The target was a tail assembly chaperone protein from unclassified Caudoviricetes.

Target sequence: MGIGLGEVEIKLMNAAGELQPVTLKPSLRATKLLSRNEGGLMATAQQIMNLNLDTFVRVIDLGVGFTEKGKEGLDQRVYDTGLAELSAPLVRFVHILINGGKPPKDSGEVDDEGEAGGNS

Starting minibinder sequence: MNFLERFAEAVEGIEDRSDLISVHFEFQILFAEEMARAMNSDDPEAAERVRSLLQEYREFSRLVDEYLRERQ

Co-folded model of the target and the binder:
């Protein structure tokens, strides 16, 4: 399974009680719609950290691009999966949206030892 | 060293708002991972750890807001 640049894989519970991989894809549309919240994408990340179910569902919906039928019961799937389990990957996805759909190169903040130690 | 102390050290000397935002997200992810570990733990101490992490996150959030305002 290949994950594209800036894509984030999560796992969502299905009706059979199994965790299924699902891919969040960064997009201008997701960025625009989430930015309409007061406080923008930073507020979205804070709502995720506050375990706001509606925000989890909205971010996943926009990241996957569910059809109206495909998103039926998404709130139940998110609840069954666990908000705590989903928090880190969703925050990572929001950070990628803020970064124009690109993964942050400073994700380690301690610098990649190979790059810090030798390259420039 | 707790999250607040680690964050303060990590952002020491950072003046660029964009760099500060990146470090902020890094610590949010670290906090989210630790919270998930505590909430999924069977240890009898886990509930107190969750409460402590939530309290620490509230202070972290306040500090981030302050630092971002200082770098406008």
């Amino acid at each position: 399974m290949g994950i594209g640049l800036g894509e984030v894989e999560i796992k969502l519970m299905n009706a059979a009680g199994e965790l299924q991989p699902v891919t969040l894809k960064p997009s201008l549309r997701a960025t625009k719609l989430l930015s309409r919240n007061e406080g923008g994408l930073m507020a979205t990340a804070q709502q995720i950290m506050n375990l706001n179910l509606d925000t989890f569902v909205r971010v996943i919906d926009l990241g996957v691009g569910f059809t109206e039928k495909g998103k039926e019961g998404l709130d139940q799937r998110v609840y069954d999966t666990g908000l705590a389990e989903l928090s880190a990957p969703l925050v990572r996805f929001v950070h990628i949206l803020i970064n124009g759909g690109k993964p942050p190169k400073d994700s380690g903040e301690v610098d990649d030892e190979g790059e810090a130690g030798g390259n420039s | 060293m707790n999250f607040l102390e680690r964050f303060a050290e990590a952002v020491e000397g950072i003046e660029d708002r964009s760099d500060l935002i990146s470090v902020h997200f890094e610590f949010q992810i670290l906090f989210a991972e630790e919270m998930a570990r505590a909430m999924n733990s069977d240890d009898p101490e886990a509930a107190e750890r969750v409460r402590s992490l939530l309290q620490e996150y509230r202070e972290f959030s306040r500090l981030v807001d302050e630092y971002l305002r200082e770098r406008q």

Binding was never measured, and every structure and outcome described here is a computational prediction.

## Candidate 1: Ala32Gly

With Ala32Gly, the binder scored far below the starting design, which served as the first reference. Ala32, on the binder's second helix, had nestled against the target's Met49, Ser87 and Ala88, whereas the glycine version could not be placed reliably on the target. Glycine lacks alanine's methyl group and makes a helix more flexible, so the substitution probably cost both a snug fit and local stability.

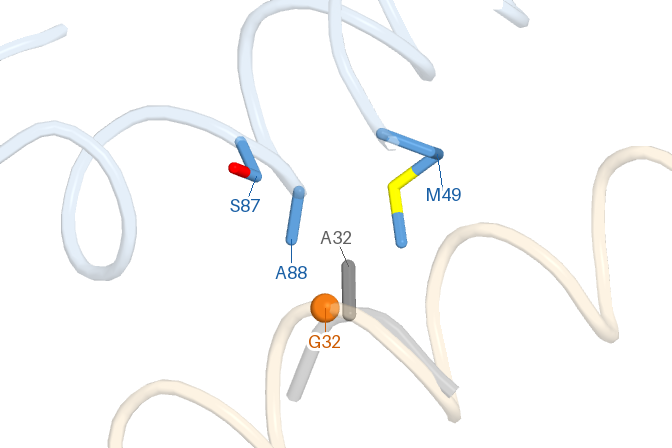
Ala32Gly beside the target's Met49, Ser87 and Ala88, with the old side chain in gray, the new one in orange and target residues in blue. Throughout, dashed lines are the polar contacts of just the one model drawn; only those that persist from model to model count as bonds in the text.

## Candidate 2: Phe25Trp and Glu26Ser

Phe25Trp with Glu26Ser made a much poorer predicted binder. The binder's Phe25, also on the second helix, had sat in a largely nonpolar pocket formed by the target's Met42, Ala45, Val91, Val94, His95 and Ile98, while Glu26 only grazed the target's Ser107 and Gly108. No dependable binding arrangement emerged. Tryptophan may have been too bulky for the pocket, though the serine could have contributed.

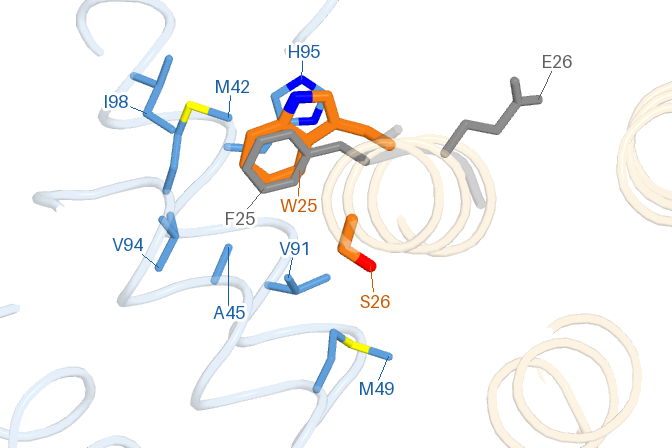
Phe25Trp and Glu26Ser, with target residues including Met42, Val91, His95 and Ile98.

## Candidate 3: Phe25Asn and Glu26Asn

Combining Phe25Asn and Glu26Asn left the binder far less likely to bind, by the model. Its position on the target was again uncertain. Asparagine is small and polar, so it would be expected to fill the Phe25 pocket poorly, and it favors helices less than glutamate does. The effects of the two substitutions could not be separated.

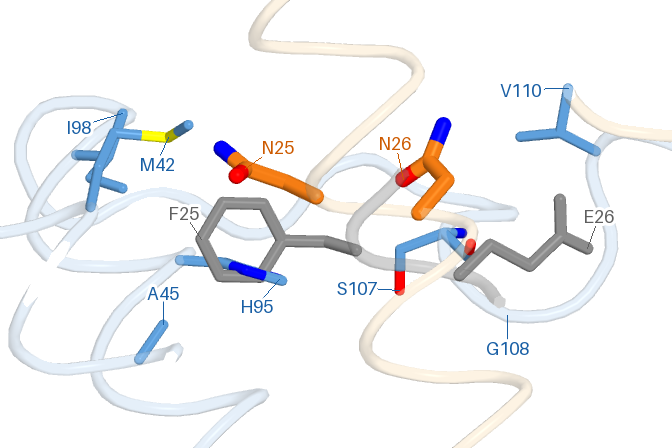
Phe25Asn and Glu26Asn, with target residues including Met42, His95, Ile98 and Ser107.

## Candidate 4: Glu26Pro, Glu33Asp and Ala36Met

The candidate carrying Glu26Pro, Glu33Asp and Ala36Met badly underperformed the reference in silico. The binder's Glu33 had brushed the target's Ala88, and Ala36 had rested against the target's Ala84, but no trustworthy complex was predicted after the change. Proline was a natural suspect, because it cannot donate a backbone hydrogen bond and tends to kink a helix, but it was not tested alone.

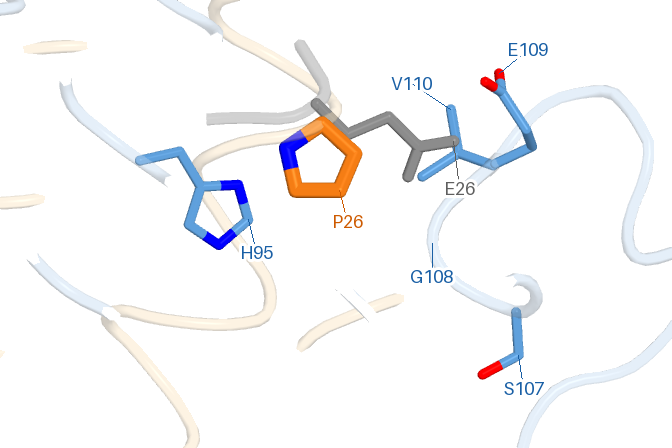
Glu26Pro, with target residues including His95, Ser107, Gly108 and Val110.

## Candidate 5: Ile21Leu, Glu26Ser and Ile29Val

Together, Ile21Leu, Glu26Ser and Ile29Val scored far below the reference. Binder position 21 traded a faint contact with the target's Met42 for one with His95, and Ser26 made no lasting contact. Val29 still met the target's Val91 and Arg92, as isoleucine had. However, the binder's Phe25 lost the target's Val91 and Val94, and its Gln28 lost Met49, suggesting that these modest changes loosened the neighboring nonpolar contacts.

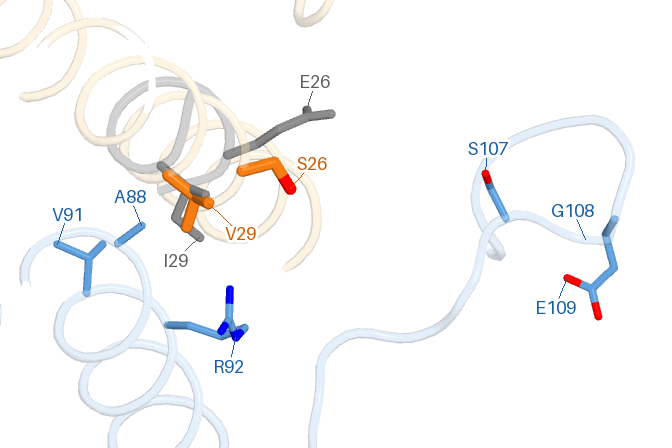
Ile29Val and Glu26Ser, with target residues including Val91, Arg92 and Ser107.

## Candidate 6: Met35Arg

With Met35Arg, the binder scored above the starting design and became the new reference. Met35 had made no consistent contact with the target. Arg35 hydrogen-bonded to the backbone of the target's Met49 and to Ser87, and lay against Leu51. Arginine's long stem and hydrogen-donating tip plausibly suited this mix of nonpolar surface and oxygen atoms. Elsewhere, the binder's Ser22 gained a hydrogen bond to the target's His95, and Glu33 settled against the target's Ala88.

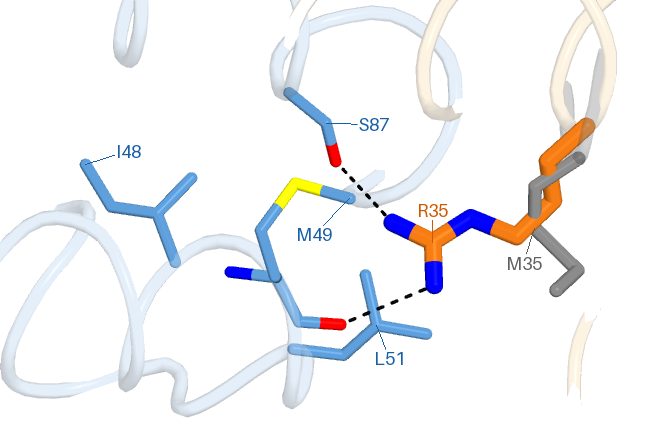
Met35Arg beside the target's Ile48, Met49, Leu51 and Ser87.

## Candidate 7: Ile21Ser

Ile21Ser produced a far poorer predicted binder. In the reference, the binder's Ile21 leaned on the target's Met42. Serine scarcely reached that residue, and the hydrogen bond from the binder's Ser22 to the target's His95 disappeared. A small polar side chain probably could not replace isoleucine's nonpolar cover at the rim of the Phe25 pocket.

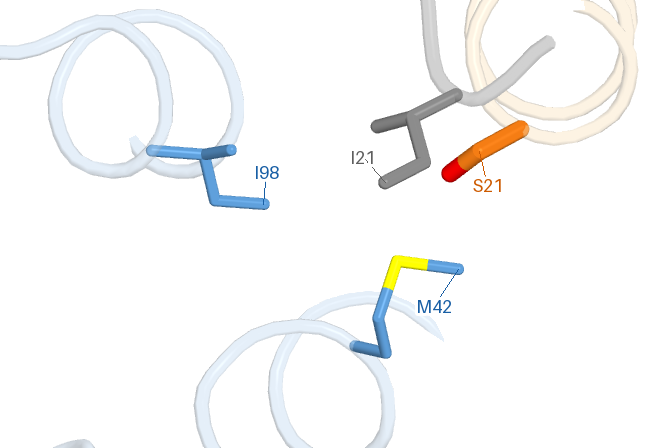
Ile21Ser beside the target's Met42 and Ile98.

## Candidate 8: Ile29Leu and Glu33Gln

Ile29Leu paired with Glu33Gln was much less likely to bind, by the model. Leu29 kept the target's Arg92 but exchanged Val91 for Ala88. Neutral Gln33 gave up the salt bridge that Glu33 had formed with Arg92 and only skimmed Ala88.

Although the binder's Arg35 added contact with the target's Met49, Phe25 lost Ala45 and Val91, and Ser22 lost its hydrogen bond to His95. Either the altered branching at position 29 or the missing charge could have been responsible.

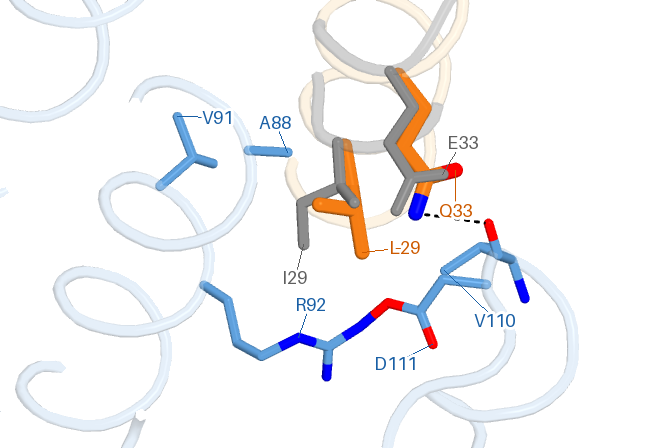
Ile29Leu and Glu33Gln, with target residues including Ala88, Val91 and Arg92.

## Candidate 9: Val11Ala, Ala36Leu and Glu45Ser

Val11Ala, Ala36Leu and Glu45Ser jointly outperformed the reference in silico, and this candidate replaced it. Binder positions 11 and 45, on the first and third helices, had no regular target contact before or after. Leu36 reached the target's Glu85 as well as Ala84, which alanine had already touched.

The binder also shifted, bringing its Phe27 against Val110 in a target loop and breaking the hydrogen bond from its Asn40 to Glu85. Leucine's larger nonpolar surface may have helped, but the gain belonged to the combination.

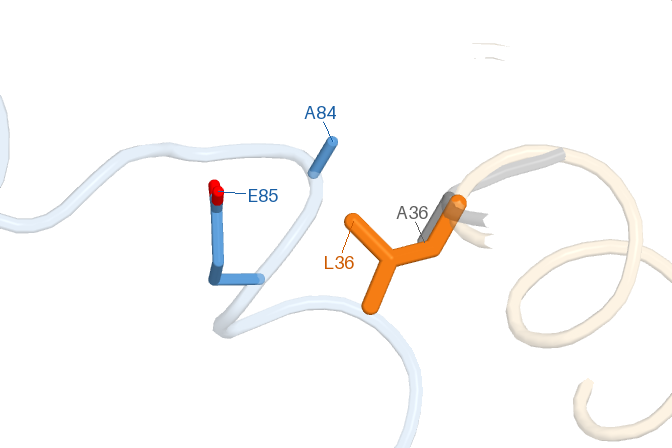
Ala36Leu beside the target's Ala84 and Glu85, with the old binder laid onto the new pose.

## Candidate 10: Glu26Gln, Ile29Trp and Glu34Thr

The binder with Glu26Gln, Ile29Trp and Glu34Thr scored far below the reference. Gln26 retained the contact Glu26 now made with the target's Val110, and position 34 stayed clear of the target. Trp29 touched the target's Ala88 in place of Val91 and Arg92, while the Ser22 hydrogen bond to His95 and the Glu33 salt bridge to Arg92 both vanished. The large ring may not have fitted where isoleucine had.

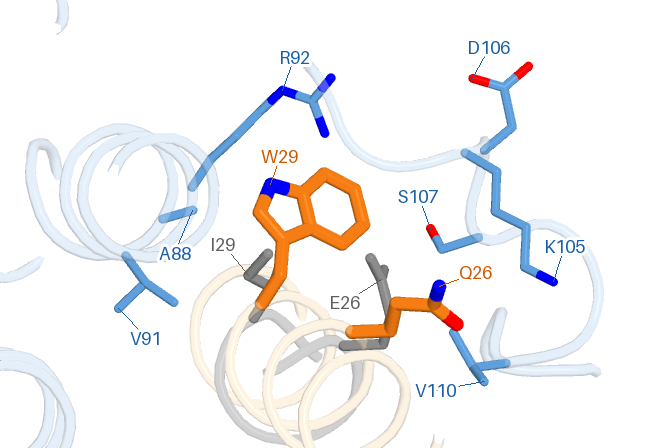
Glu26Gln and Ile29Trp, with target residues including Ala88, Val91, Arg92 and Val110.

## Candidate 11: Phe25Leu and Glu26Asp

Introducing Phe25Leu and Glu26Asp gave a much poorer predicted binder. The reference had held Phe25 in the target's pocket and Glu26 against its Val110, but this candidate had no well-defined placement. Leucine is nonpolar yet lacks phenylalanine's broad, flat ring, and aspartate is shorter than glutamate. This result alone could not show which mattered.

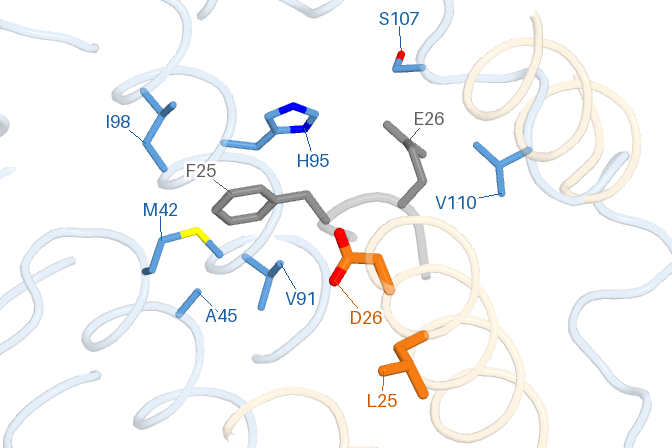
Phe25Leu and Glu26Asp near the target's Met42, Val91, His95 and Val110, with the variant laid onto the earlier design's pose.

## Candidate 12: Asn2Ile, Arg6Phe and Tyr57Met

A candidate with Asn2Ile, Arg6Phe and Tyr57Met underperformed by a wide margin in silico. Binder position 2 remained away from the target, and Phe6 lost arginine's slight contacts with the target's Val110 and Gly118. On the third helix, Tyr57 had hydrogen-bonded to the target's Gln46 and rested against both Gln46 and Met49; Met57 kept only Met49.

The binder moved, separating its Phe27 from the target's Val110 and its Gln28 from Val91. Losing tyrosine's ring and hydroxyl may have removed a brace, though the other substitutions could share the blame.

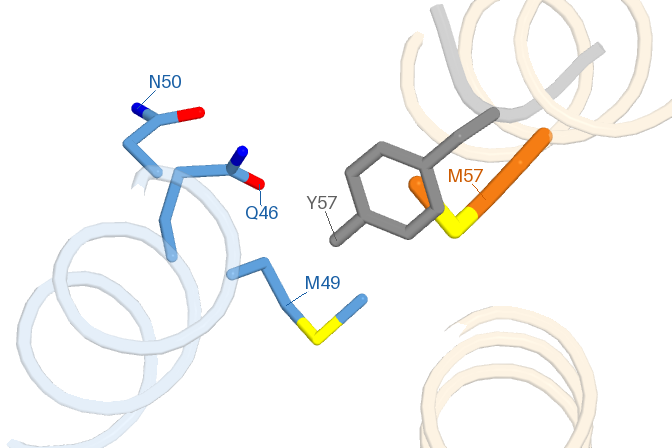
Tyr57Met beside the target's Gln46, Met49 and Asn50.

## Candidate 13: Phe3Leu and Glu26Asp

Phe3Leu with Glu26Asp was more likely to bind, by the model, and was carried forward as the reference. The binder's Phe3 had only brushed the target's Gly118 and Asn119, and Leu3 made no persistent contact. Asp26 touched the target's Val110 just as glutamate had. These contacts did not explain the gain. Still, aspartate was evidently tolerable here, which pointed to Phe25Leu as the likelier problem in candidate 11.

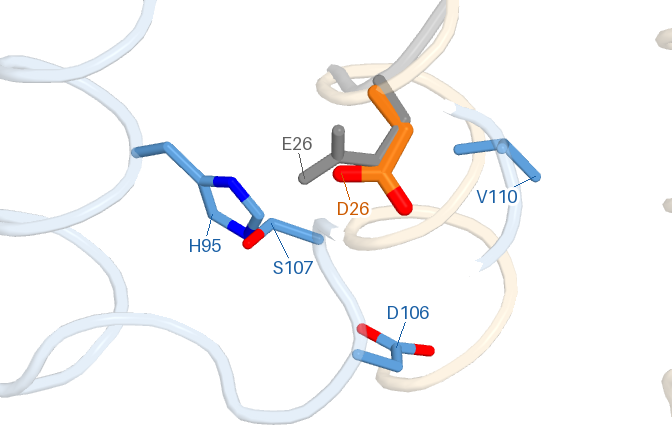
Glu26Asp with the target's His95, Asp106, Ser107 and Val110.

## Candidate 14: Ala8Ile and Phe25Leu

Ala8Ile and Phe25Leu sent the candidate's score far below the reference. Ala8, on the binder's first helix, had not engaged the target, whereas Phe25 had filled its pocket. The model could not settle on a bound arrangement. An underfilled pocket was a plausible cause, although isoleucine might also have disturbed the binder's own fold.

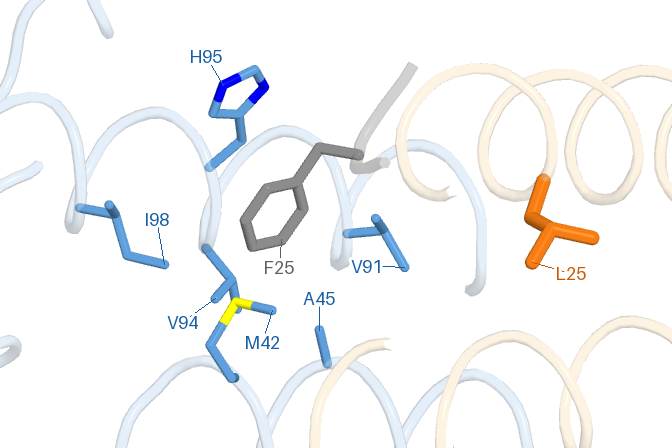
Phe25Leu near the target's Met42, Val91, His95 and Ile98, with the variant laid onto the earlier design's pose.

## Candidate 15: Arg6Gln, Ser18Lys and Phe25Leu

With Arg6Gln, Ser18Lys and Phe25Leu, the design was a far poorer predicted binder. Gln6 lost the hydrogen bond that Arg6 now made to the backbone of the target's Asp111, and position 18 stayed out of contact. Of the target's pocket residues, Leu25 retained only His95. The binder shifted, and its Asp26 and Phe27 left the target's Val110, suggesting that leucine could not hold the helix in place.

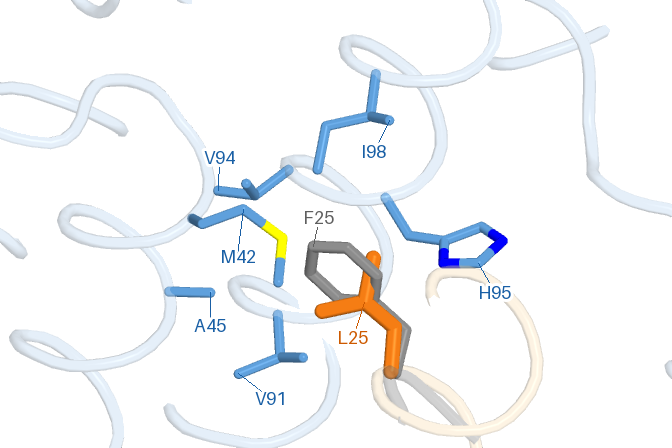
Phe25Leu with the target's Met42, Ala45, Val91, Val94, His95 and Ile98.

## Candidate 16: Phe25Leu and Arg71Phe

The pair Phe25Leu and Arg71Phe heavily underperformed in silico. Position 71, in the binder's tail, did not engage the target with either side chain, and Leu25 again met only the target's His95. As the binder moved, Asp26 gained the target's Ser107, but Asp26 and Phe27 lost Val110, and Ser61 lost its hydrogen bond to the target's Gln46. Phe25Leu had now accompanied large losses with varied partners, making it the probable common cause.

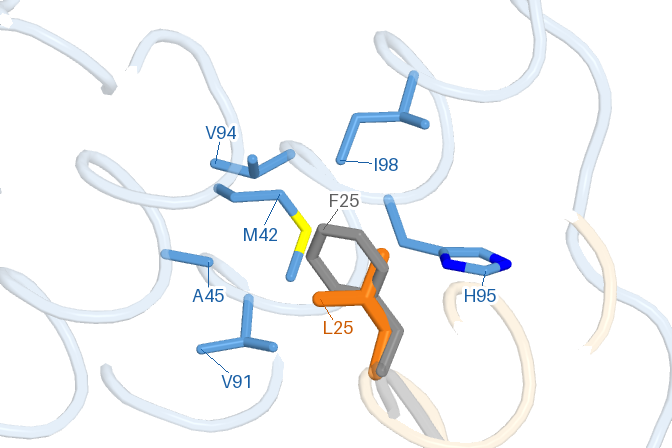
Phe25Leu alongside target residues including Met42, Val91, His95 and Ile98.

## Candidate 17: Phe25Asn

On its own, Phe25Asn made the design far less likely to bind, by the model. Asn25 touched and hydrogen-bonded to the target's His95 but lost the rest of the pocket. The binder slid, bringing its Gln28 and Ile29 to His95 too, while Ile29 left the target's Val91 and both Asp26 and Phe27 left Val110. This single substitution suggested that new hydrogen bonds could not compensate for a buried aromatic ring.

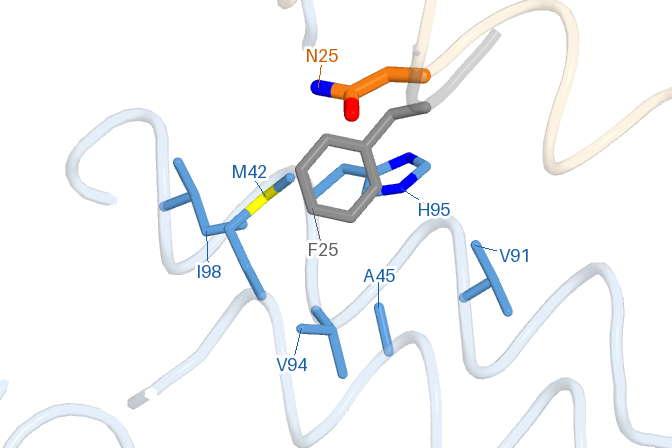
Phe25Asn with the target's Met42, Ala45, Val91, Val94, His95 and Ile98.

## Candidate 18: Ser22Asp and Leu30Arg

Ser22Asp with Leu30Arg scored about level with the reference, which was retained. The binder's Ser22 had by now only light contact with the target's His95 and Pro104, whereas Asp22 sat against His95 and hydrogen-bonded to it. Arg30 lost leucine's contact with the target's Val110, as did Asp26 and Phe27. The polar gain and nonpolar losses may have offset each other.

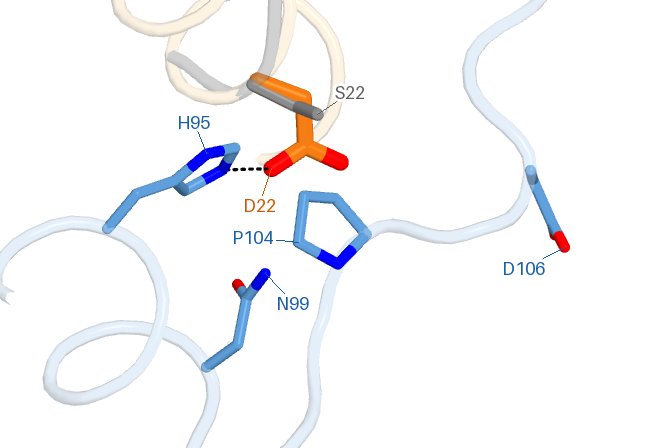
Ser22Asp with the target's His95, Asn99, Pro104 and Asp106.

## The final design and what the target wants

The best design was candidate 13, a far better predicted binder than the starting design, with a confidently modelled interface. It carried Phe3Leu, Val11Ala, Glu26Asp, Met35Arg, Ala36Leu and Glu45Ser.

Final sequence: MNLLERFAEAAEGIEDRSDLISVHFDFQILFAEERLRAMNSDDPSAAERVRSLLQEYREFSRLVDEYLRERQ

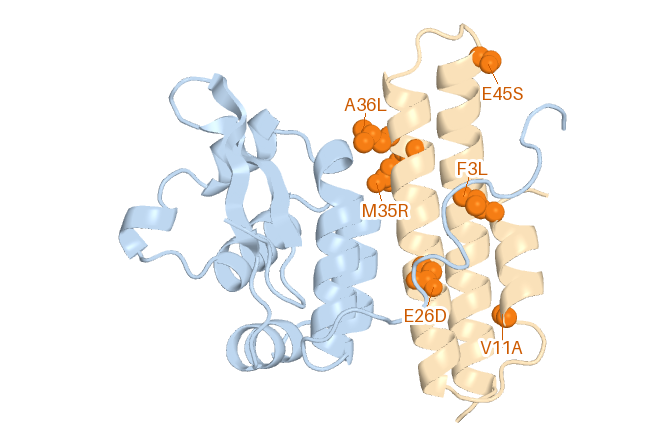
The final complex, with the target in pale blue, the binder in pale orange and side chains that differ from the start as orange spheres.

The predictions favored an interface carried by the binder's second helix, with Phe25 in the pocket formed by the target's Met42, Ala45, Val91, Val94, His95 and Ile98. Around it, they favored nonpolar Ile21 by the target's Met42, Ile29 against Val91 and Arg92, and compact Ala32 among Met49, Ser87 and Ala88. Arg35, bridging the target's Met49 backbone and Ser87, was the only improvement traced to a single substitution.

With less certainty, they favored Leu36 over the target's Ala84 and Glu85, an acidic residue at binder position 33 near Arg92, and Tyr57 against Gln46 and Met49. The binder's Asp26, Phe27 and Leu30 met the target's Val110, but those contacts appeared exchangeable for a hydrogen bond to His95.

The predictions argued most clearly against Ser21, Gly32 and replacing Phe25, where smaller, larger and polar alternatives all accompanied large losses. Proline at position 26 and valine, leucine or tryptophan at position 29 also looked best avoided, though each was tested only in combination.